The starting design was an antibody Fv set against a MoaD/ThiS family protein from a Solirubrobacterales bacterium.

Target: MEVRIRLGSGIARFAKAPMLRLELPAGATVDDVYERLAAGHPELAPALRSALPVLRGVHVERGRQLAHGDEVALLAPVAGG

Starting Fv: VH: QVQLQQSGAELVKPGASVKLSCKASGYTSDDSFYYWVKQRPGQGLEWIGEIYTYDDETNFNEKFKSKATLTVDKSSSTAYMQLSSLTSEDSAVYYCTRVDWYTYWGQGTLVTVSA VL: DIQMTQSPASLSVSVGETVTITCRASENIGKNLAWYQQKQGKSPQLLVYAASNLADGVPSRFSGSGSGTQYSLKINSLQSEDFGSYYCQHRDEDGETFGGGTKLEIK

In silico complex, binder last:
């Protein structure tokens, strides 16, 4: 199944891309997205440690199961200001 | 899908400047990276620099920091590169690229610097 | 600055043969390596990203592999449309570097 990843600007800087597409096994979870990104995009590893996953506008846990065509946003936490 | 249309060929004199354009069409509402690549005849690809449309932050190959200026116009989805103080070494094809879900390449713009 | 050393610089091969092109990085680049194809008179096109992932529409006869400092692009059963130039590329937060290129010619 294909999952689409939209990167927040703070993460996109490291990837030098605002968006990524991943092919995952059926039944894959948000946690599998993080593992696949770390393997295929090692430059993201530091940012992924603190990235927050969002699905359909809602923060989700890493155990959340994904479906084909889902778009997961990965957002950097806002720095305290 | 996004398509990139670069400006037409330029014939310019040494010492002049030229401003190349790269217009994106299709779905372009999201912020992205544009980067530019130089290729002299019969030679390989050489990265010039990039610009992130989110905040106009640029990053350059040291060789090109004083040669190239990068800008974007978000309202027209057009990226620009200005090359200054042109010499014969600047004669090349210049490619723009845009990175979103895919990496898109323009068709290239030939710049010829001739006295 | 990371340097990318690509080999060979050129190959003369026949349709149907298998080709391997290599790229060596001056330091560990963590599979952050892409392969591009450039046909004569055309712009480069992405073949492989993150060392081993095929870009959309790229035939399965292409494959990328490698880790650390050593990377390869393999073309199985070469087709007539595969002739042209090939470049490896590393892209990180400090910039981008292309390999010197490999020109693949008909024998």

Numbering runs sequentially along each chain. Every structure was modelled, and every verdict on binding is a prediction from those models, not a measurement.

Heavy F33, Y52 and Y54 lay against the target's S9 to P18 stretch, where heavy D55 and E57 paired with R13, and heavy E50 with K16. Heavy W101 spread over the strands around R4 and M19, while heavy D30 paired with R6. The light chain reached the target's F14, K16, R21 and G40.

## Design 1

In heavy Y54->W + light N32->Q, the tyrosine had rested on target S9 and the asparagine had grazed P42 and E43. The short version: likely much worse binding. No reliable pose emerged. Either larger side chain may have crowded its site.

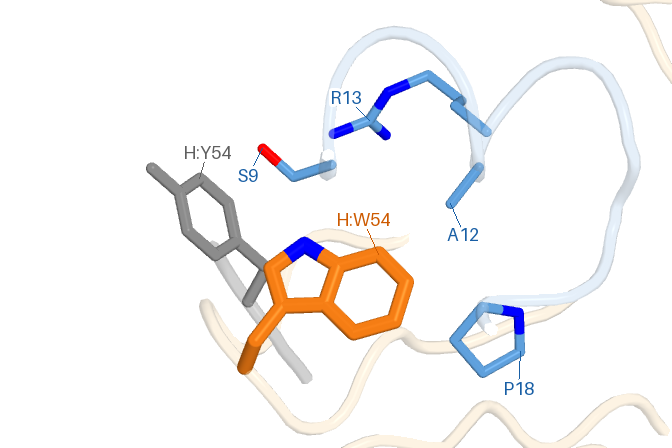
Heavy Y54->W near target S9, A12 and R13, with the old side chain gray, the new one orange and target residues blue. Throughout, dashed lines are the polar contacts of just the one model drawn; the discussion ignores those that don't recur across predictions.

## Design 2

Heavy Y102->D + light E93->Y replaced residues lying against target R21 and F14, respectively. Predicted affinity increased, and this became the incumbent, the best design so far. D102 formed a salt bridge with R21, while Y93 covered R13, F14, K16 and E43. Matching the arginine's charge and removing an acid near E43 could both have helped.

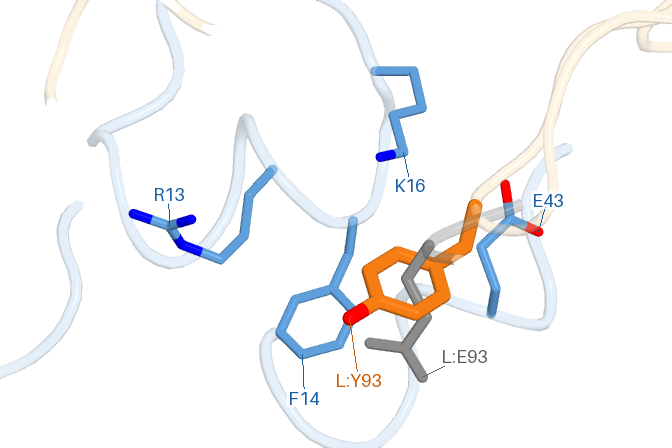
Light E93->Y with target R13, F14, K16 and E43.

## Design 3

Heavy Y52->N + heavy D100->F changed a ring lying on target S9 and R13 and an acid skimming P18 and M19. The complex was predicted to form far less readily, and had no dependable pose. Asparagine may have been too small to replace the ring against the helix.

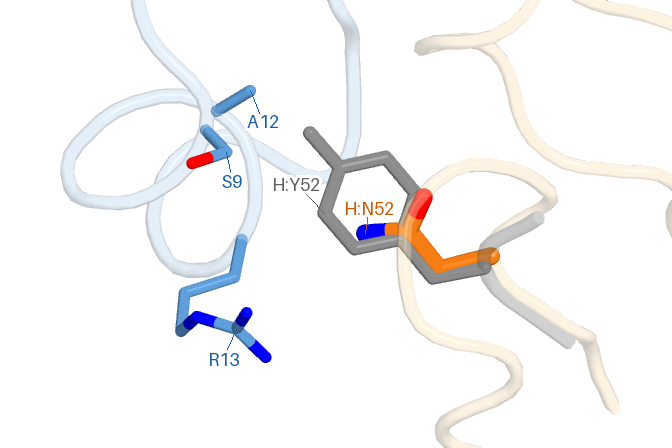
Heavy Y52->N, overlaid on the earlier pose, with target S9, A12 and R13.

## Design 4

Heavy D100->F + light R91->K revisited that acid and replaced an arginine hydrogen-bonded to the target's K16 backbone. The variant was expected to bind about as well as the incumbent, which stayed. F100 settled on P18 and M19, while K91 touched K16 without the hydrogen bond, so gain and loss may have cancelled. Phenylalanine being tolerated here cast suspicion on Y52->N in design 3.

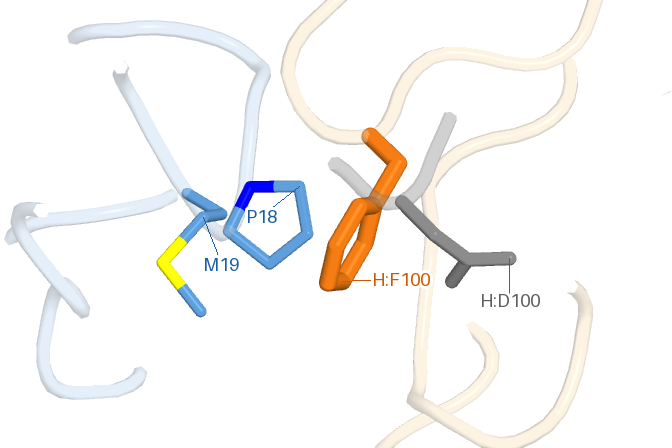
Heavy D100->F with target P18 and M19.

## Design 5

Next came heavy Y35->Q + heavy W101->N + light G30->S + light Y49->D. W101 had covered target R4, I5, M19, L20 and E71, Y49 had met R21, G30 had brushed A39 and G40, and Y35 had no steady partner. In simulations, the variant was predicted to bind far less favorably than the incumbent and found no convincing pose. Losing the large nonpolar surface at heavy 101 was one plausible cause.

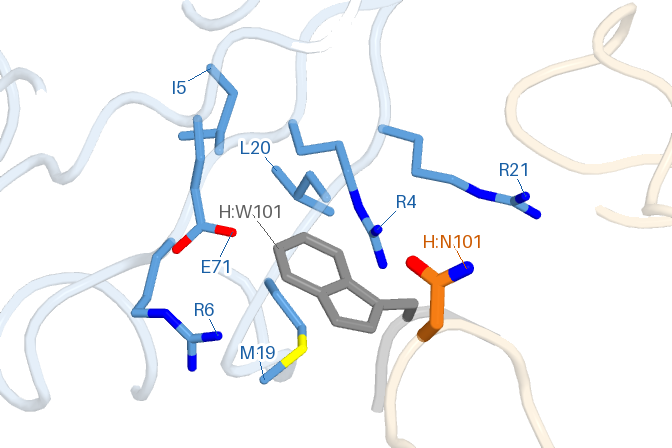
Heavy W101->N, overlaid on the earlier pose, with target R4, M19, L20 and E71.

## Design 6

Heavy F33->V + heavy V99->G shrank residues that had covered target A12, R13, K16 and A17, and A17 and P18, respectively. The pair sharply lowered predicted binding, leaving the pose uncertain. Together they probably hollowed out the middle of the interface.

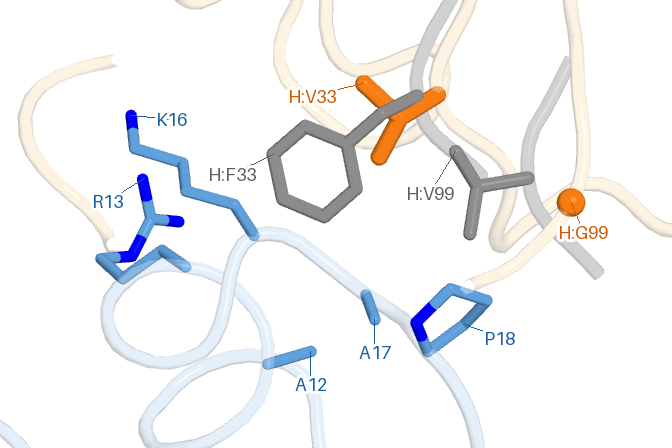
Heavy F33->V + heavy V99->G, overlaid on the earlier pose, with target A12, R13 and K16 to P18.

## Design 7

In heavy E57->W + light I29->V, the glutamate had paired with target R13 and the isoleucine had just reached G40. The short version: likely worse binding. W57 lay on R13 and K16, and V29 had no steady contact. The added packing apparently did not repay the lost salt bridge.

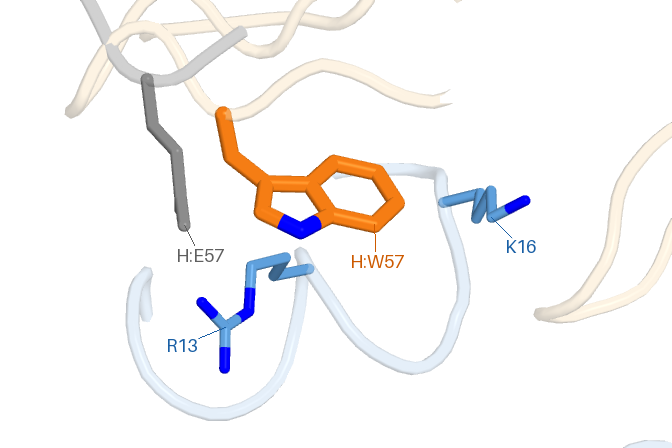
Heavy E57->W with target R13 and K16.

## Design 8

Heavy F33->I + heavy Y35->N + heavy Y52->Q + light D56->Y replaced both rings flanking target R13, a tyrosine without steady contacts, and an acid paired with R21. Computed affinity fell steeply, and no pose was trustworthy. The missing rings were likely culprits, though the lost charge pair may have contributed.

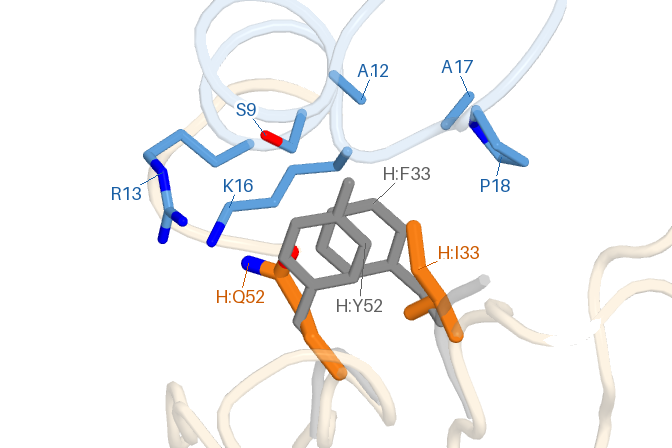
Heavy F33->I + heavy Y52->Q, overlaid on the earlier pose, with target S9, A12, R13 and K16.

## Design 9

Light I29->E + light D92->E altered residues in only glancing contact, the first with target G40 and the second with K16 and E43. The modelled complex formed about as readily, and the incumbent stood. E29 found no steady partner. E92 reached H41 but approached the like-charged E43, perhaps offsetting any gain.

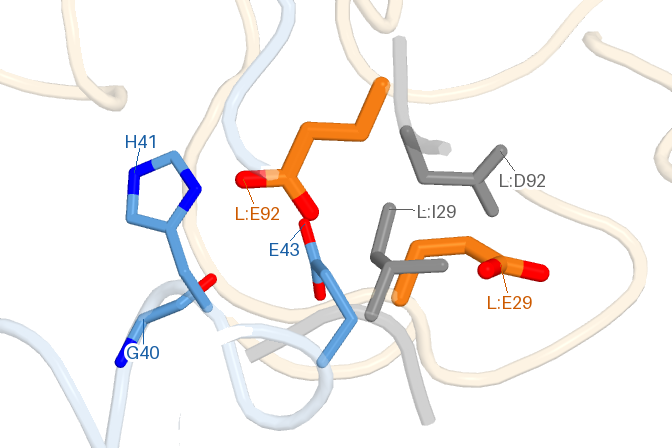
Light D92->E + light I29->E with target G40, H41 and E43.

## Design 10

Heavy Y52->T + heavy Y54->Q removed both tyrosines over target S9, of which Y52 also met R13. This was predicted to leave the Fv far less able to bind, with no credible pose. Smaller polar side chains presumably could not cover the helix as the rings had.

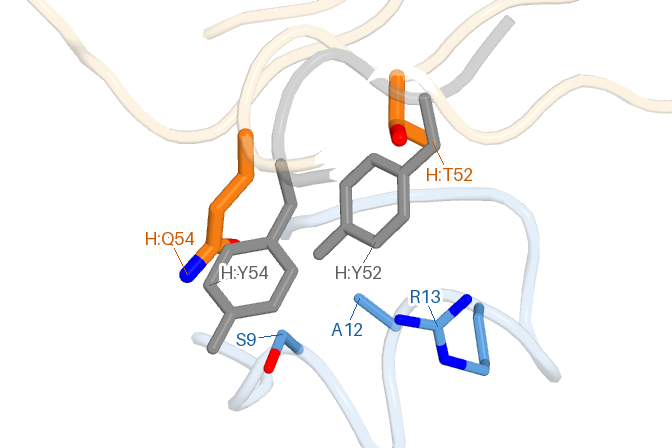
Heavy Y52->T + heavy Y54->Q, overlaid on the earlier pose, with target S9, A12 and R13.

## Design 11

This was heavy W101->I + light Y49->H + light N53->W + light R91->K. W101 had spanned the target's strands, Y49 had leaned on R21, N53 had grazed E23, and R91 had bonded to the K16 backbone. In simulations, the variant was predicted to bind more favorably, and it became the incumbent.

I101 held R4, M19, L20 and R21, suggesting that a compact hydrophobe sufficed there. W53 gained a patch on R36 and G40, H49 and K91 made only faint contacts, and light Y93 picked up a backbone hydrogen bond to K16. The new tryptophan was an attractive explanation, but was never tested alone.

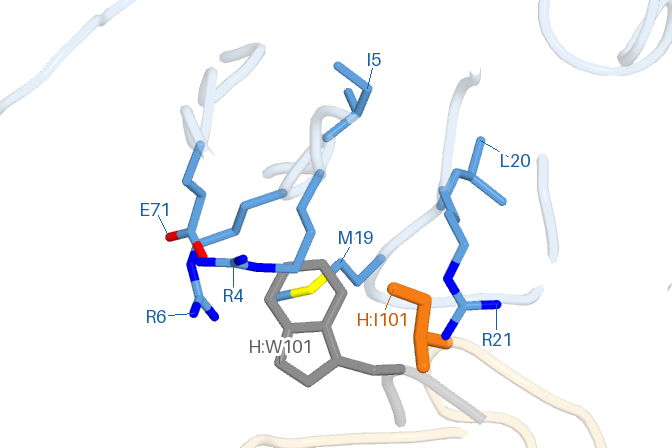
Heavy W101->I with target R4, M19, L20 and R21.

## Design 12

In heavy V99->P + heavy I101->K + light K31->V + light K91->W, V99 had touched target A17, I101 had covered the strands, K91 had brushed A15 and K16, and K31 had no steady partner. The combination greatly lowered predicted binding. P99 met A17 and P18, V31 met G40 and W91 skimmed K16, but K101 kept only a trace of contact with M19 and R21. A positive charge probably sat poorly near R4 and R21.

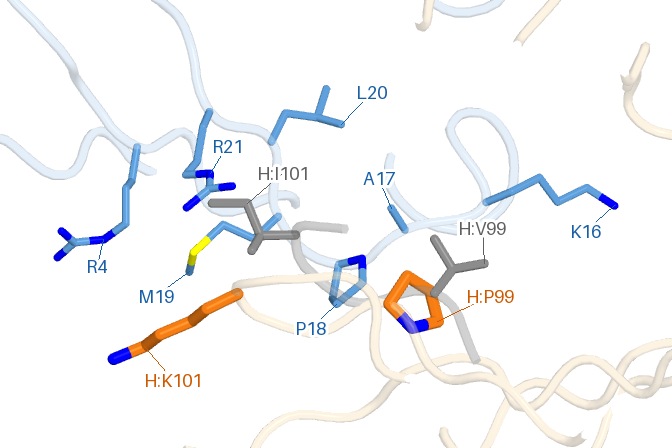
Heavy I101->K + heavy V99->P with target R4 and K16 to R21.

## Design 13

Heavy E50->G + heavy D100->L removed one acid paired with target K16 and another loosely touching A17 to M19. The short version: likely much worse binding. G50 lost the lysine, L100 remained loose, and light Y93's hydrogen bond to K16 disappeared. Losing the lysine's counter-charge seemed the likelier cause.

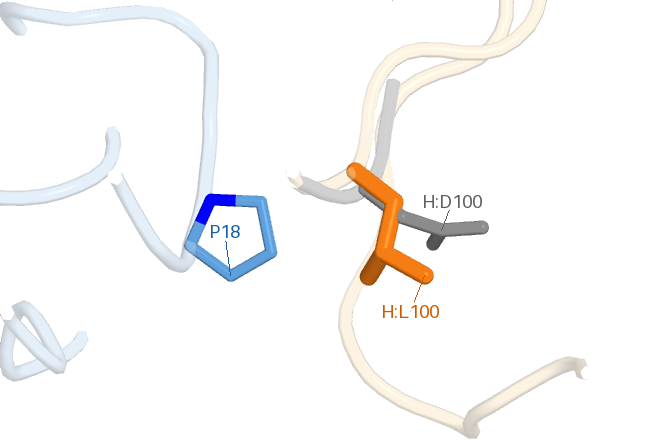
Heavy D100->L with target P18.

## Design 14

In heavy F33->I + light G30->T, the ring had covered target A12, R13, K16 and A17, and the glycine had grazed P42. Predicted affinity dropped sharply. T30 still only grazed P42, whereas I33 lost A12 and R13, and heavy Y52 slipped off S9. Hydrophobicity alone seemed insufficient at heavy 33 without the ring's breadth.

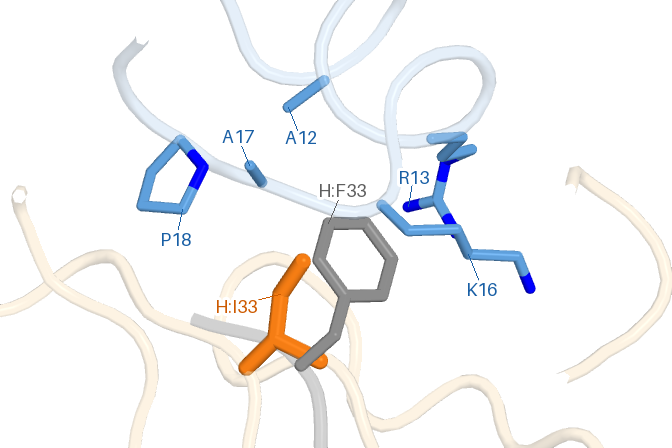
Heavy F33->I with target A12, R13 and K16 to P18.

## Design 15

Heavy Y52->R + heavy E57->G + heavy V99->I + heavy I101->L changed two partners of target R13 and the residues on A17 and the strands. The complex was computed to form far less readily, and its pose was unreliable. Adding a positive charge beside R13 while removing an acid looked more damaging than the two conservative swaps.

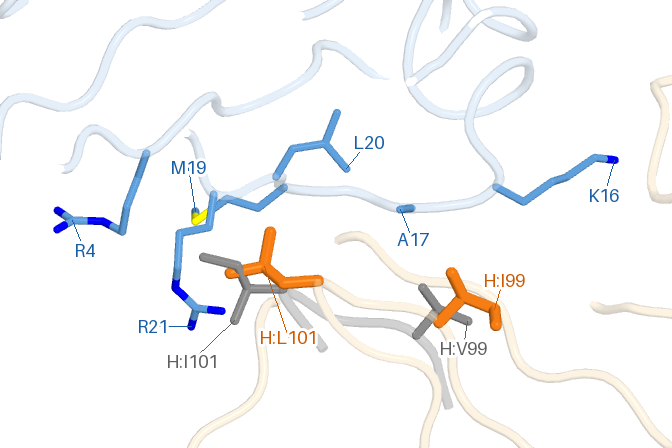
Heavy I101->L + heavy V99->I, overlaid on the earlier pose, with target R4, A17 and M19 to R21.

## Design 16

Heavy Y35->I + heavy D100->F replaced a tyrosine without steady contact and the acid skimming target A17 to M19. The variant was expected to be better able to bind, and became the incumbent. F100 lay on P18 and M19 and made a backbone-to-backbone hydrogen bond with M19, while I35 brushed K16. Heavy Y52 gained A12 and P18, although heavy D30 lost its bridge to R6. A ring plausibly suited this nonpolar patch, but given the neutral design 4, I35 or the intervening mutations may have mattered too.

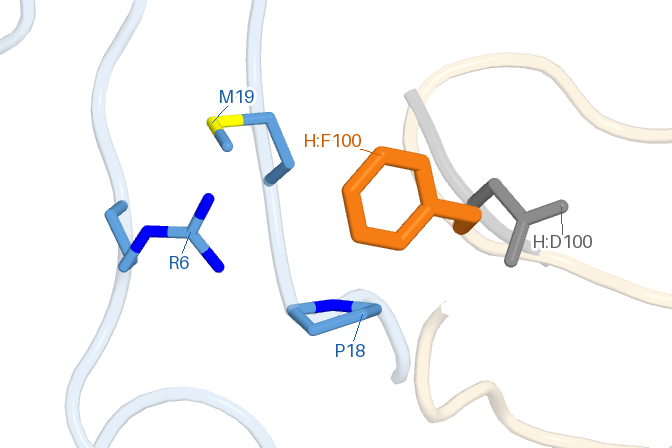
Heavy D100->F with target R6, P18 and M19.

## Design 17

Heavy F100->D + heavy I101->W + light H49->Y + light W53->N restored starting residues. F100 and I101 had covered target R4 and P18 to R21, H49 had hydrogen-bonded to the G40 backbone, and W53 had lain on R36, A39 and G40. In simulations, the variant was predicted to bind far less favorably than the incumbent. W101 spread more widely, but D100 and N53 made only slight contact, and the hydrogen bonds to M19 and G40 were gone. A broader footprint at heavy 101 apparently could not offset those losses.

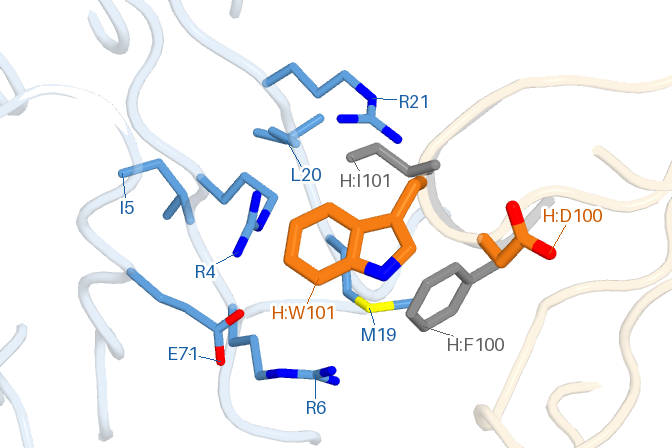
Heavy I101->W + heavy F100->D with target R4 to R6, M19 to R21 and E71.

## What the target wanted

Design 16 was the best overall, with a confidently modelled interface and much better predicted binding than the start. It carried heavy Y35->I + D100->F + W101->I + Y102->D and light Y49->H + N53->W + R91->K + E93->Y.

Final Fv: VH: QVQLQQSGAELVKPGASVKLSCKASGYTSDDSFYIWVKQRPGQGLEWIGEIYTYDDETNFNEKFKSKATLTVDKSSSTAYMQLSSLTSEDSAVYYCTRVFIDTYWGQGTLVTVSA VL: DIQMTQSPASLSVSVGETVTITCRASENIGKNLAWYQQKQGKSPQLLVHAASWLADGVPSRFSGSGSGTQYSLKINSLQSEDFGSYYCQHKDYDGETFGGGTKLEIK

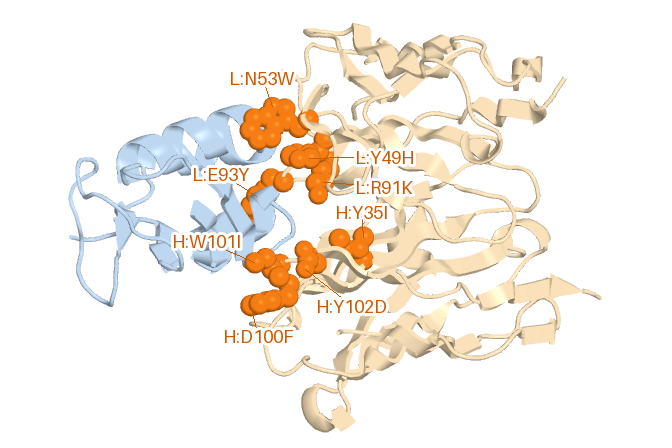
The final complex, with the target pale blue, the binder pale orange and side chains differing from the start as orange spheres.

The predictions favored aromatic rings at heavy 33 and 52 over the target's S9 to P18 stretch, with tyrosine retained at heavy 54. They favored acids facing its basic residues: heavy E50 for K16, D55 and E57 for R13, and D102 for R21. On P18 and the strands they preferred heavy F100 beside the compact I101. From the light chain they favored Y93 on R13 and F14, and W53 and H49 around G40.

Mutations always came in groups, so these preferences remain inferences. The models argued against shrinking the central rings, removing the acids at heavy 50 and 57, putting a polar or charged side chain at heavy 101, and bringing positive charge near the target's arginines.